# Binder mutations at the surface of a HEPN AbiU2-like protein

The surface covered by this 75-residue minibinder belongs to a HEPN AbiU2-like domain-containing protein from Betaproteobacteria. It is largely helical, with exposed aromatic and aliphatic side chains bordered by charged residues and loops. All structures here are computed, and each outcome reflects a prediction about the interface rather than a measured affinity.

Target sequence: MPPLSIPQTGLDWNWAYLVLGRALYVACEFEGQCRSLAFILKLNEPQPGGRSDDAFFEALTKLVNKYRLNDFNTLIAGRAKLAEDYVDMLDAAREARNYVAHEAAEELDRLAKLTGGFDQWREIMASKLRDIGLGRLIVAILLSRNSAEETPLREDINAYRETIESWALSRSA

Starting binder: GMTKAEKEMEELLEEMEKAVKSGDEEEAFRLWDEIMEVWREYGGPEELRRALAKIIYKYYDAVVEVLTRYEKSRR

Co-folded model of the target and the binder:
């Protein structure tokens, strides 16, 4: 049985720990925005008889307190009537968020033992960050359609994807 | 211009946000109850419901804070 693990140190390891934190921040921000989109979609649901009831307000409370990312994405896909390609992009973002939250650190440990393993891990993390970024952009567009938020400009969309990936993978702090 | 319902909803949400920021939970819960009554009264017709929903979403962070604490206070 392996003993208690003490975190490694060194230039590559310290960079990787930084990347894990940055990627987790991006993944959690994505989940939070999915929750906010699910919330306004729930508010916009037609009400039977034109009047809300106690069950509706309990559902809002449950959405805020009990729902997970998969629940938000299921609601978003159904209520926004997304095309299958956009549903696939949201699913890829959810899977990437799950990788960042649950798998990325263990994979770092495994890959760091291999020649070129930090570069390989970097490429995996870059792929996950791109997937989350695309899902986040879909959510931003849907928020602009369902709230007073402005539609993102094309330039802002392109800048977001490049900036987040570059920032998260940067070796400088 | 804004309807009477929209103005009332915005005023209640603004006051609720202040109560949340100052930590006045009792006032925040009371204001949320009033917000729910405005929604119940006026939130049926689609056009007004969507307008009120946009106002509520403007204060999303405060609403989430109240809904999170509301669940705990009921236990």
């Amino acid at each position: 049985m392996p003993p208690l693990s003490i975190p490694q140190t060194g230039l590559d390891w310290n960079w990787a720990y930084l990347v894990l934190g940055r990627a987790l921040y991006v993944a959690c921000e994505f989940e939070g925005q999915c929750r906010s989109l699910a919330f306004i979609l729930k508010l916009n649901e037609p009400q039977p008889g034109g009047r809300s009831d106690d069950a509706f307000f309990e559902a809002l409370t449950k959405l805020v307190n009990k729902y997970r990312l998969n629940d938000f994405n299921t609601l978003i896909a159904g209520r926004a009537k997304l095309a299958e390609d956009y549903v696939d992009m949201l699913d890829a973002a959810r899977e990437a968020r799950n990788y960042v939250a649950h798998e990325a650190a263990e994979e770092l440990d495994r890959l760091a033992k291999l020649t070129g393993g930090f570069d390989q891990w970097r490429e995996i993390m870059a792929s996950k960050l791109r997937d989350i970024g695309l899902g986040r952009l879909i959510v931003a567009i849907l928020l602009s359609r369902n709230s007073a938020e402005e539609t993102p400009l094309r330039e802002d969309i392109n800048a977001y994807r490049e900036t987040i990936e570059s920032w998260a993978l940067s070796r400088s702090a | 211009g804004m309807t009477k319902a929209e103005k009332e909803m915005e005023e209640l949400l603004e006051e609720m946000e202040k109560a949340v920021k100052s930590g006045d939970e009792e006032e925040a819960f009371r204001l949320w109850d009033e917000i729910m009554e405005v929604w119940r009264e006026y939130g049926g017709p689609e056009e007004l419901r969507r307008a009120l929903a946009k106002i509520i979403y403007k204060y999303y962070d405060a609403v989430v804070e109240v809904l999170t604490r509301y669940e705990k206070s009921r236990r």

The binder initially meets this surface mainly through its second and third helices. Each step mutates the reference, meaning the best design so far, and is compared with it. Mutations always refer to the binder, and simultaneous mutations cannot be judged separately.

## Step 1: p.Met36Leu and p.Leu67Phe

The binder bearing p.Met36Leu and p.Leu67Phe is predicted to engage the target far less tightly than the reference does. Originally, binder Met36 in helix 2 rests against target Phe57, and binder Leu67 in helix 3 against target Val64. Both replacements remain hydrophobic, but the variant cannot be placed reliably, so its contacts offer no explanation.

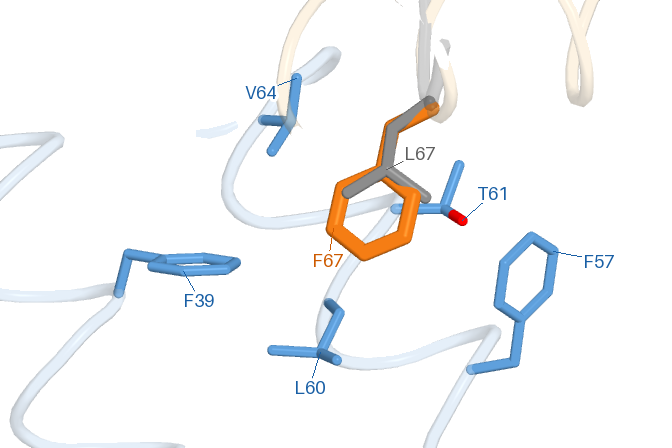
Mutation p.Leu67Phe near target Phe39, Phe57 and Val64, with the old side chain gray, the new one orange and target residues blue. Throughout, dashed lines are the polar contacts of just the one model drawn; the text follows the consensus of the predictions, so the two can differ.

## Step 2: p.Met36Ile, p.Trp39Met, p.Ala53Val and p.Tyr60Leu

This variant's engagement with the target likely fades sharply, and its position is uncertain. Two binder aromatics disappear: Trp39, which covers target Leu43, Phe56 and Phe57, and Tyr60, which hydrogen-bonds to target Arg35. Their loss may matter, although branched side chains also arrive beside target Phe57 and Leu43.

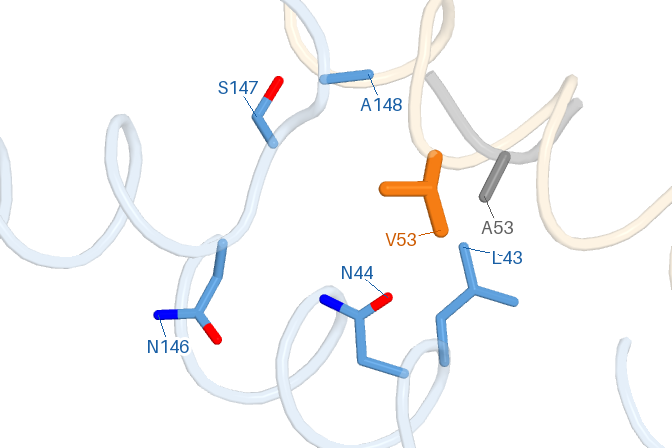
Mutation p.Ala53Val near target Leu43, Asn44 and Ser147.

## Step 3: p.Met36Leu and p.Tyr57Leu

Predicted binding strength for this double mutant seems far lower than for the reference, and no dependable complex emerges. Binder Tyr57 in helix 3 lies against target Ile40 and Leu143 and hydrogen-bonds to target Ser36 and Glu149. Leucine cannot make those side-chain bonds, but the change at position 36 could equally be responsible.

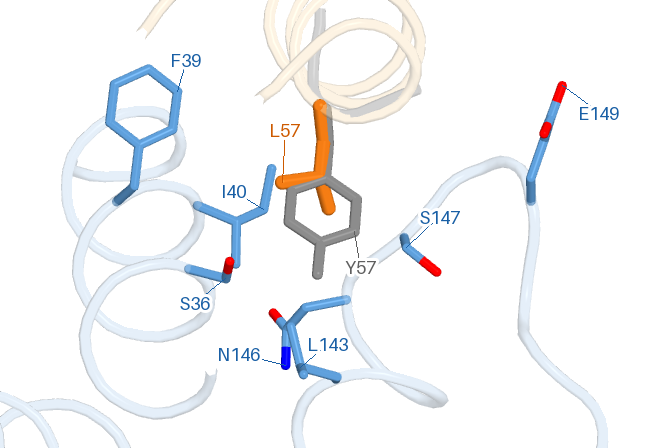
Mutation p.Tyr57Leu near target Ser36, Ile40, Leu143 and Glu149.

## Step 4: p.Arg40Leu and p.Ala53Met

The binder bearing both mutations is expected to hold the target far less tightly than the reference does. Leucine cannot preserve the salt bridge from binder Arg40 to target Asp54, and methionine adds bulk beside target Leu43. Either could be costly; the modelled arrangement is too doubtful to tell.

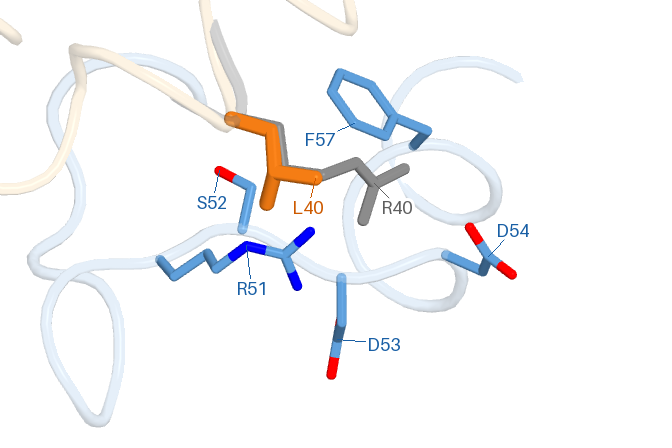
Mutation p.Arg40Leu, overlaid on the reference's pose, near target Asp53, Asp54 and Phe57.

## Step 5: p.Lys54Arg, p.Tyr60Phe, p.Val64Ala and p.Glu71Val

Engagement by this helix 3 variant likely weakens greatly. Binder Arg54 still meets target Ser147, and binder Phe60 retains target Ser36 and Phe39 but loses the hydrogen bond to Arg35. Binder Ala64 only grazes target Val64, binder Val71 relinquishes target Thr61, and binder Tyr57 loses its bond to target Ser36. These small losses plausibly accumulate.

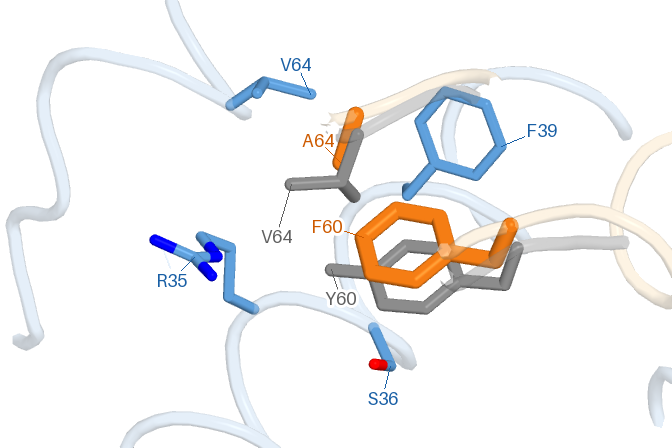
Mutations p.Tyr60Phe and p.Val64Ala near target Arg35, Ser36, Phe39 and Val64.

## Step 6: p.Arg40Gln and p.Leu67Arg

Modelled binding for this pair seems far weaker than for the reference, with no trustworthy placement. Neutral glutamine forfeits the salt bridge to target Asp54, while arginine brings a charge where leucine meets target Val64. Burying that charge against a hydrophobic surface would probably be unfavorable.

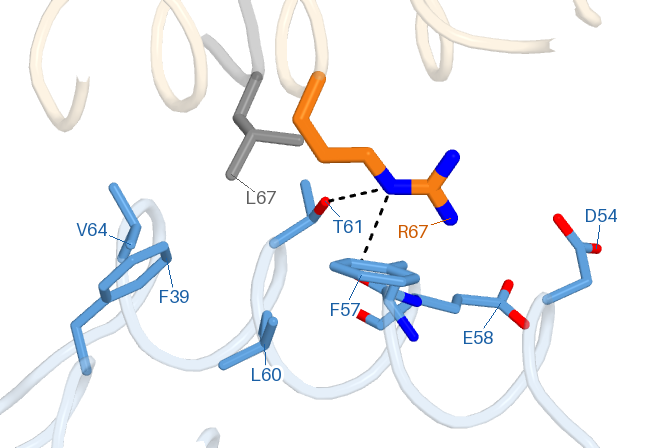
Mutation p.Leu67Arg near target Phe39, Phe57, Leu60 and Val64.

## Step 7: p.Arg50Lys, p.Ala53Asn, p.Tyr57Leu and p.Tyr60Phe

The binder bearing these helix 3 mutations is predicted to engage the target more tightly than the reference does, and it becomes the new reference.

Binder Arg50 only brushes the target, whereas Lys50 hydrogen-bonds to the backbone of target Arg145 and lies along Ser147 and Ala148. Binder Asn53 exchanges alanine's contact with target Leu43 for hydrogen bonds to target Asn44 and the Asn146 backbone. These bonds may offset those lost with the tyrosines, whose replacements stay in contact: Leu57 with target Ser36 and Ile40, and Phe60 with target Arg35, Ser36 and Phe39. Helix 2 also changes partners, with binder Trp32 gaining target Phe39 and Phe57, and binder Met36 moving to target Leu43.

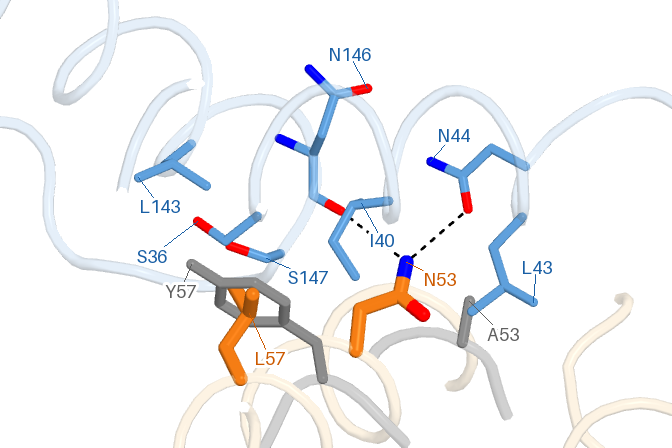
Mutations p.Tyr57Leu and p.Ala53Asn near target Ser36, Ile40, Asn44 and Asn146.

## Step 8: p.Trp39Arg and p.Leu67Phe

This variant's engagement likely intensifies, and both mutations are carried forward. Binder Trp39 by now contacts only target Leu43; arginine keeps that contact and adds hydrogen bonds to the Leu43 backbone and Asn44. Binder Phe67 inherits leucine's current partners, target Phe39, Phe57, Leu60 and Val64, and also reaches Thr61. Its ring seems suited to this broad hydrophobic patch, although step 1 shows that it guarantees nothing. The gain comes despite a lost salt bridge between binder Arg40 and target Asp53.

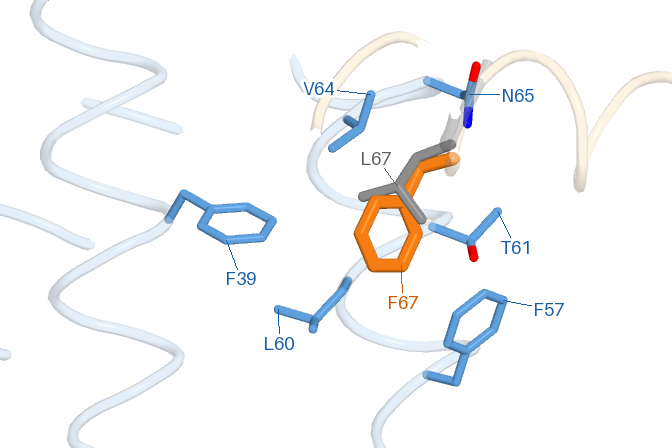
Mutation p.Leu67Phe near target Phe39, Phe57, Leu60, Thr61 and Val64.

## Step 9: p.Met36Leu and p.Glu41Lys

Predicted binding strength for this variant seems lower than for the reference. Binder Met36 nestles against target Leu43 and Phe56, which the shorter leucine merely skims. Binder position 41 makes no lasting contact in either form, so lost reach at position 36 is the likelier cause, though the charge reversal may contribute.

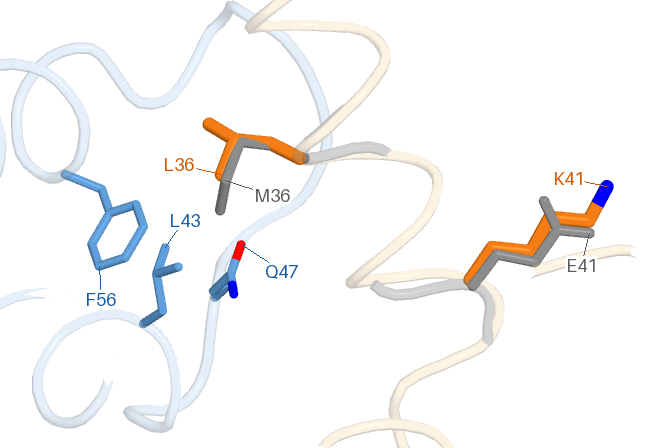
Mutations p.Met36Leu and p.Glu41Lys, with target Leu43, Gln47 and Phe56.

## Step 10: p.Gly1Ser and p.Thr68Lys

The binder bearing these mutations is expected to engage the target about as tightly as the reference does, and neither is retained. The binder's first residue has no stable contact before or after. Binder Thr68 lightly touches target Val64 and Asn65, while its lysine replacement approaches the like charge of target Arg35 at little apparent cost.

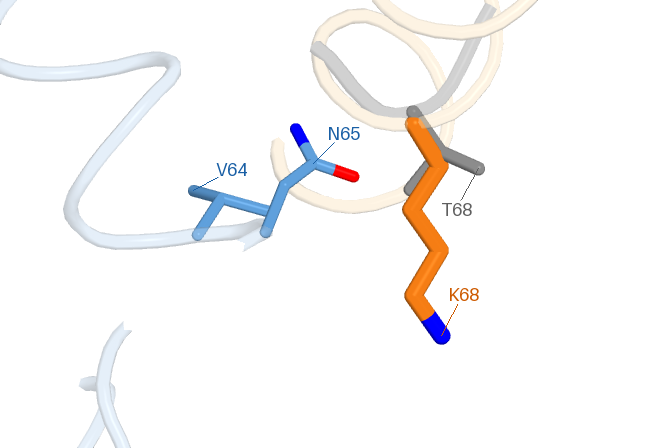
Mutation p.Thr68Lys near target Val64 and Asn65.

## Step 11: p.Leu57Ile and p.Phe67Val

This variant's engagement likely fades severely, leaving its position unresolved. Valine is probably too small to span the patch beneath binder Phe67. Isoleucine also alters the shape presented to target Ser36 and Ile40, and both new residues branch at the beta carbon, which helices tolerate less well.

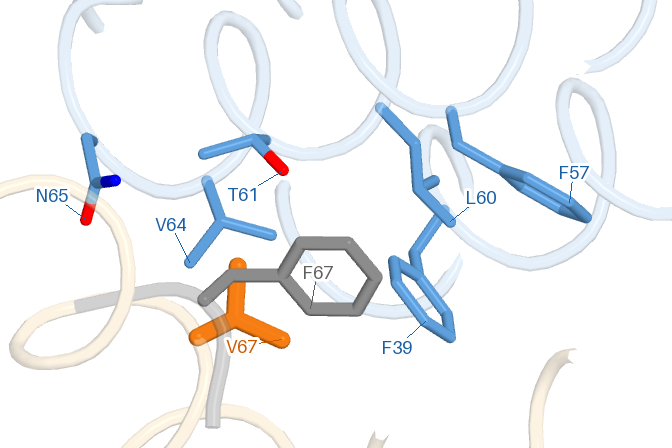
Mutation p.Phe67Val near target Phe39, Phe57, Leu60 and Val64.

## Step 12: p.Met36Leu, p.Lys50Met, p.Ala51Glu and p.Tyr70Pro

Computed binding for this variant seems far weaker than for the reference, and no credible complex forms. Proline probably distorts helix 3, and it removes the hydrogen bond from binder Tyr70 to target Glu58. Binder positions 50 and 51 also change beside target Ala148, and position 36 again loses its methionine.

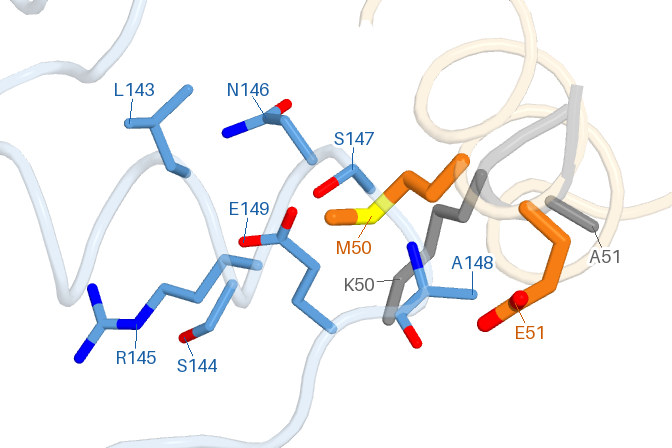
Mutations p.Lys50Met and p.Ala51Glu, overlaid on the reference's pose, near target Arg145, Ser147 and Ala148.

## Step 13: p.Arg39Glu, p.Arg49Gln, p.Val63Asp and p.Phe67Leu

The binder bearing this set is predicted to engage far less tightly than the reference does, and its placement is unreliable. Aspartate puts a charge where binder Val63 meets target Phe39, while glutamate cannot donate the hydrogen bonds of binder Arg39. These seem likelier causes than changing the peripheral Arg49 or restoring Leu67, which earlier references accommodate.

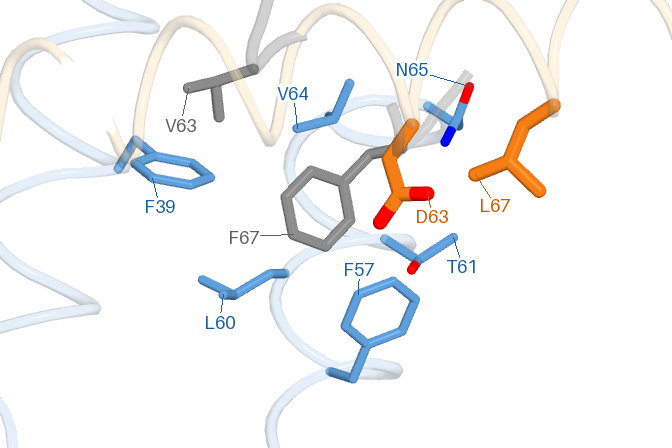
Mutations p.Phe67Leu and p.Val63Asp, overlaid on the reference's pose, near target Phe39, Phe57 and Val64.

## Step 14: p.Met36His, p.Lys54Gln, p.Phe60Leu and p.Glu71Arg

Engagement by this variant likely falls steeply, and its orientation is uncertain. Binder Glu71 forms a salt bridge with target Lys66, which arginine would instead repel. The binder also loses a positive charge beside target Glu149 and a ring against target Phe39, while polar histidine replaces the methionine facing target Leu43 and Phe56.

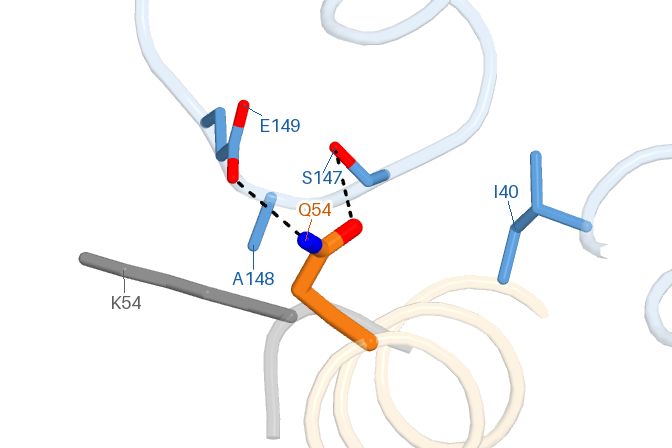
Mutation p.Lys54Gln near target Ser147, Ala148 and Glu149.

## Step 15: p.Arg39Met, p.Phe60His and p.Phe67Ile

Predicted binding strength here seems far lower than for the reference, without a convincing structure to interpret. Methionine cannot reproduce the hydrogen bonds from binder Arg39 to target Leu43 and Asn44. Both phenylalanines contacting target Phe39 become smaller or more polar, plausibly eroding the hydrophobic center.

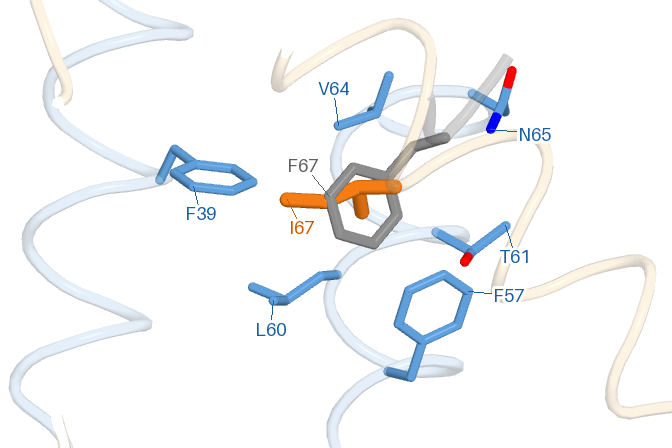
Mutation p.Phe67Ile, overlaid on the reference's pose, near target Phe39, Phe57 and Leu60.

## Step 16: p.Trp32Leu, p.Asp33Arg and p.Val63Ile

The binder bearing these mutations is predicted to engage the target more tightly than the reference does, and it replaces the reference.

In helix 2, binder Asp33 has no persistent contact, whereas Arg33 forms a salt bridge with target Asp54 and leans on target Phe57. Binder Leu32 keeps only Phe57 of tryptophan's target partners, but binder Met36 leaves target Leu43 and takes over the vacated Phe39 and Leu60. Binder Ile63 preserves valine's contact with target Phe39. The salt bridge and repacking may together outweigh the new proximity of binder Glu37 to the like-charged target Asp53.

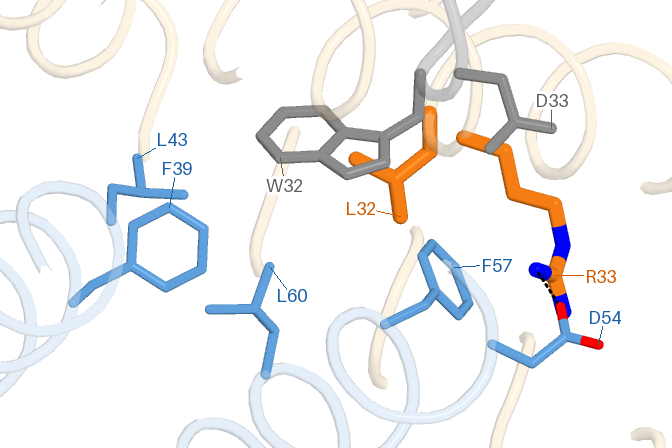
Mutations p.Trp32Leu and p.Asp33Arg near target Phe39, Asp54, Phe57 and Leu60.

## Step 17: p.Arg33Glu, p.Arg39Phe and p.Arg40Glu

This variant's engagement likely fades drastically. The charge reversals remove salt bridges from binder Arg33 and Arg40 to target Asp54 and Asp53, respectively. Binder Phe39 retains target Leu43 but cannot hydrogen-bond to Asn44, and binder Tyr70 loses its bond to target Glu58. A new salt bridge from binder Glu40 to target Arg51 apparently cannot compensate.

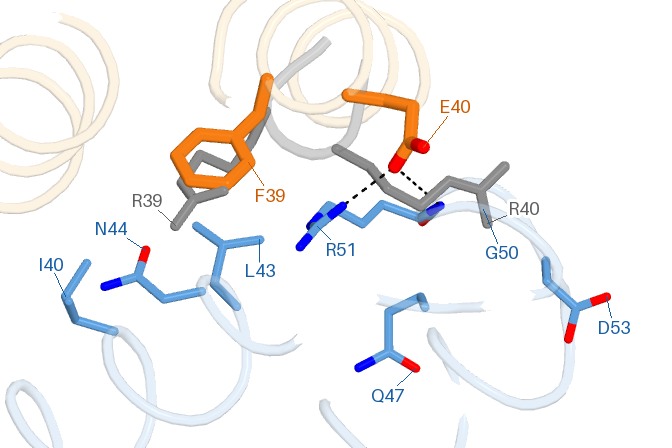
Mutations p.Arg40Glu and p.Arg39Phe near target Leu43, Asn44, Arg51 and Asp53.

## The final design and the target's preferences

The best design overall comes from step 16 and includes the mutations of steps 7 and 8. Its interface is modelled with confidence, and it is predicted to bind far more strongly than the starting binder.

Final binder: GMTKAEKEMEELLEEMEKAVKSGDEEEAFRLLREIMEVRREYGGPEELRKALNKIILKYFDAIVEVFTRYEKSRR

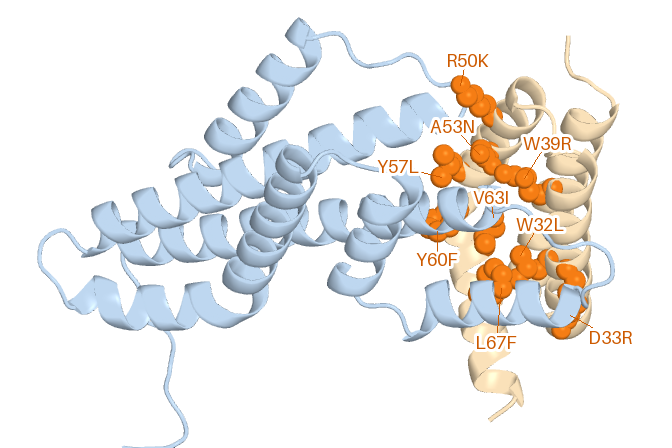
The final complex, with the target pale blue, the binder pale orange and side chains differing from the start as orange spheres.

The predictions favor hydrophobic coverage of target Phe39, Phe57, Leu60 and Val64, supplied by binder Phe60, Phe67 and Met36 with support from Leu32, Ile63 and Val64. Binder Leu57 extends this coverage to target Ile40 and Leu143.

Around that center, they favor hydrogen-bonding side chains: binder Arg39 and Asn53 at target Asn44, Lys50 and Asn53 at the backbone of target Arg145 and Asn146, and Tyr70 at target Glu58. Complementary charges complete the rim, with binder Arg33, Arg40 and Arg74 facing target Asp54, Asp53 and Glu58, and binder Glu71 facing target Lys66.

Because these preferences come from combined mutations, each is an inference. The predictions argue against replacing binder Met36, shrinking the rings at positions 60 and 67, placing charges on the hydrophobic patch, reversing the paired rim charges, or introducing proline into helix 3.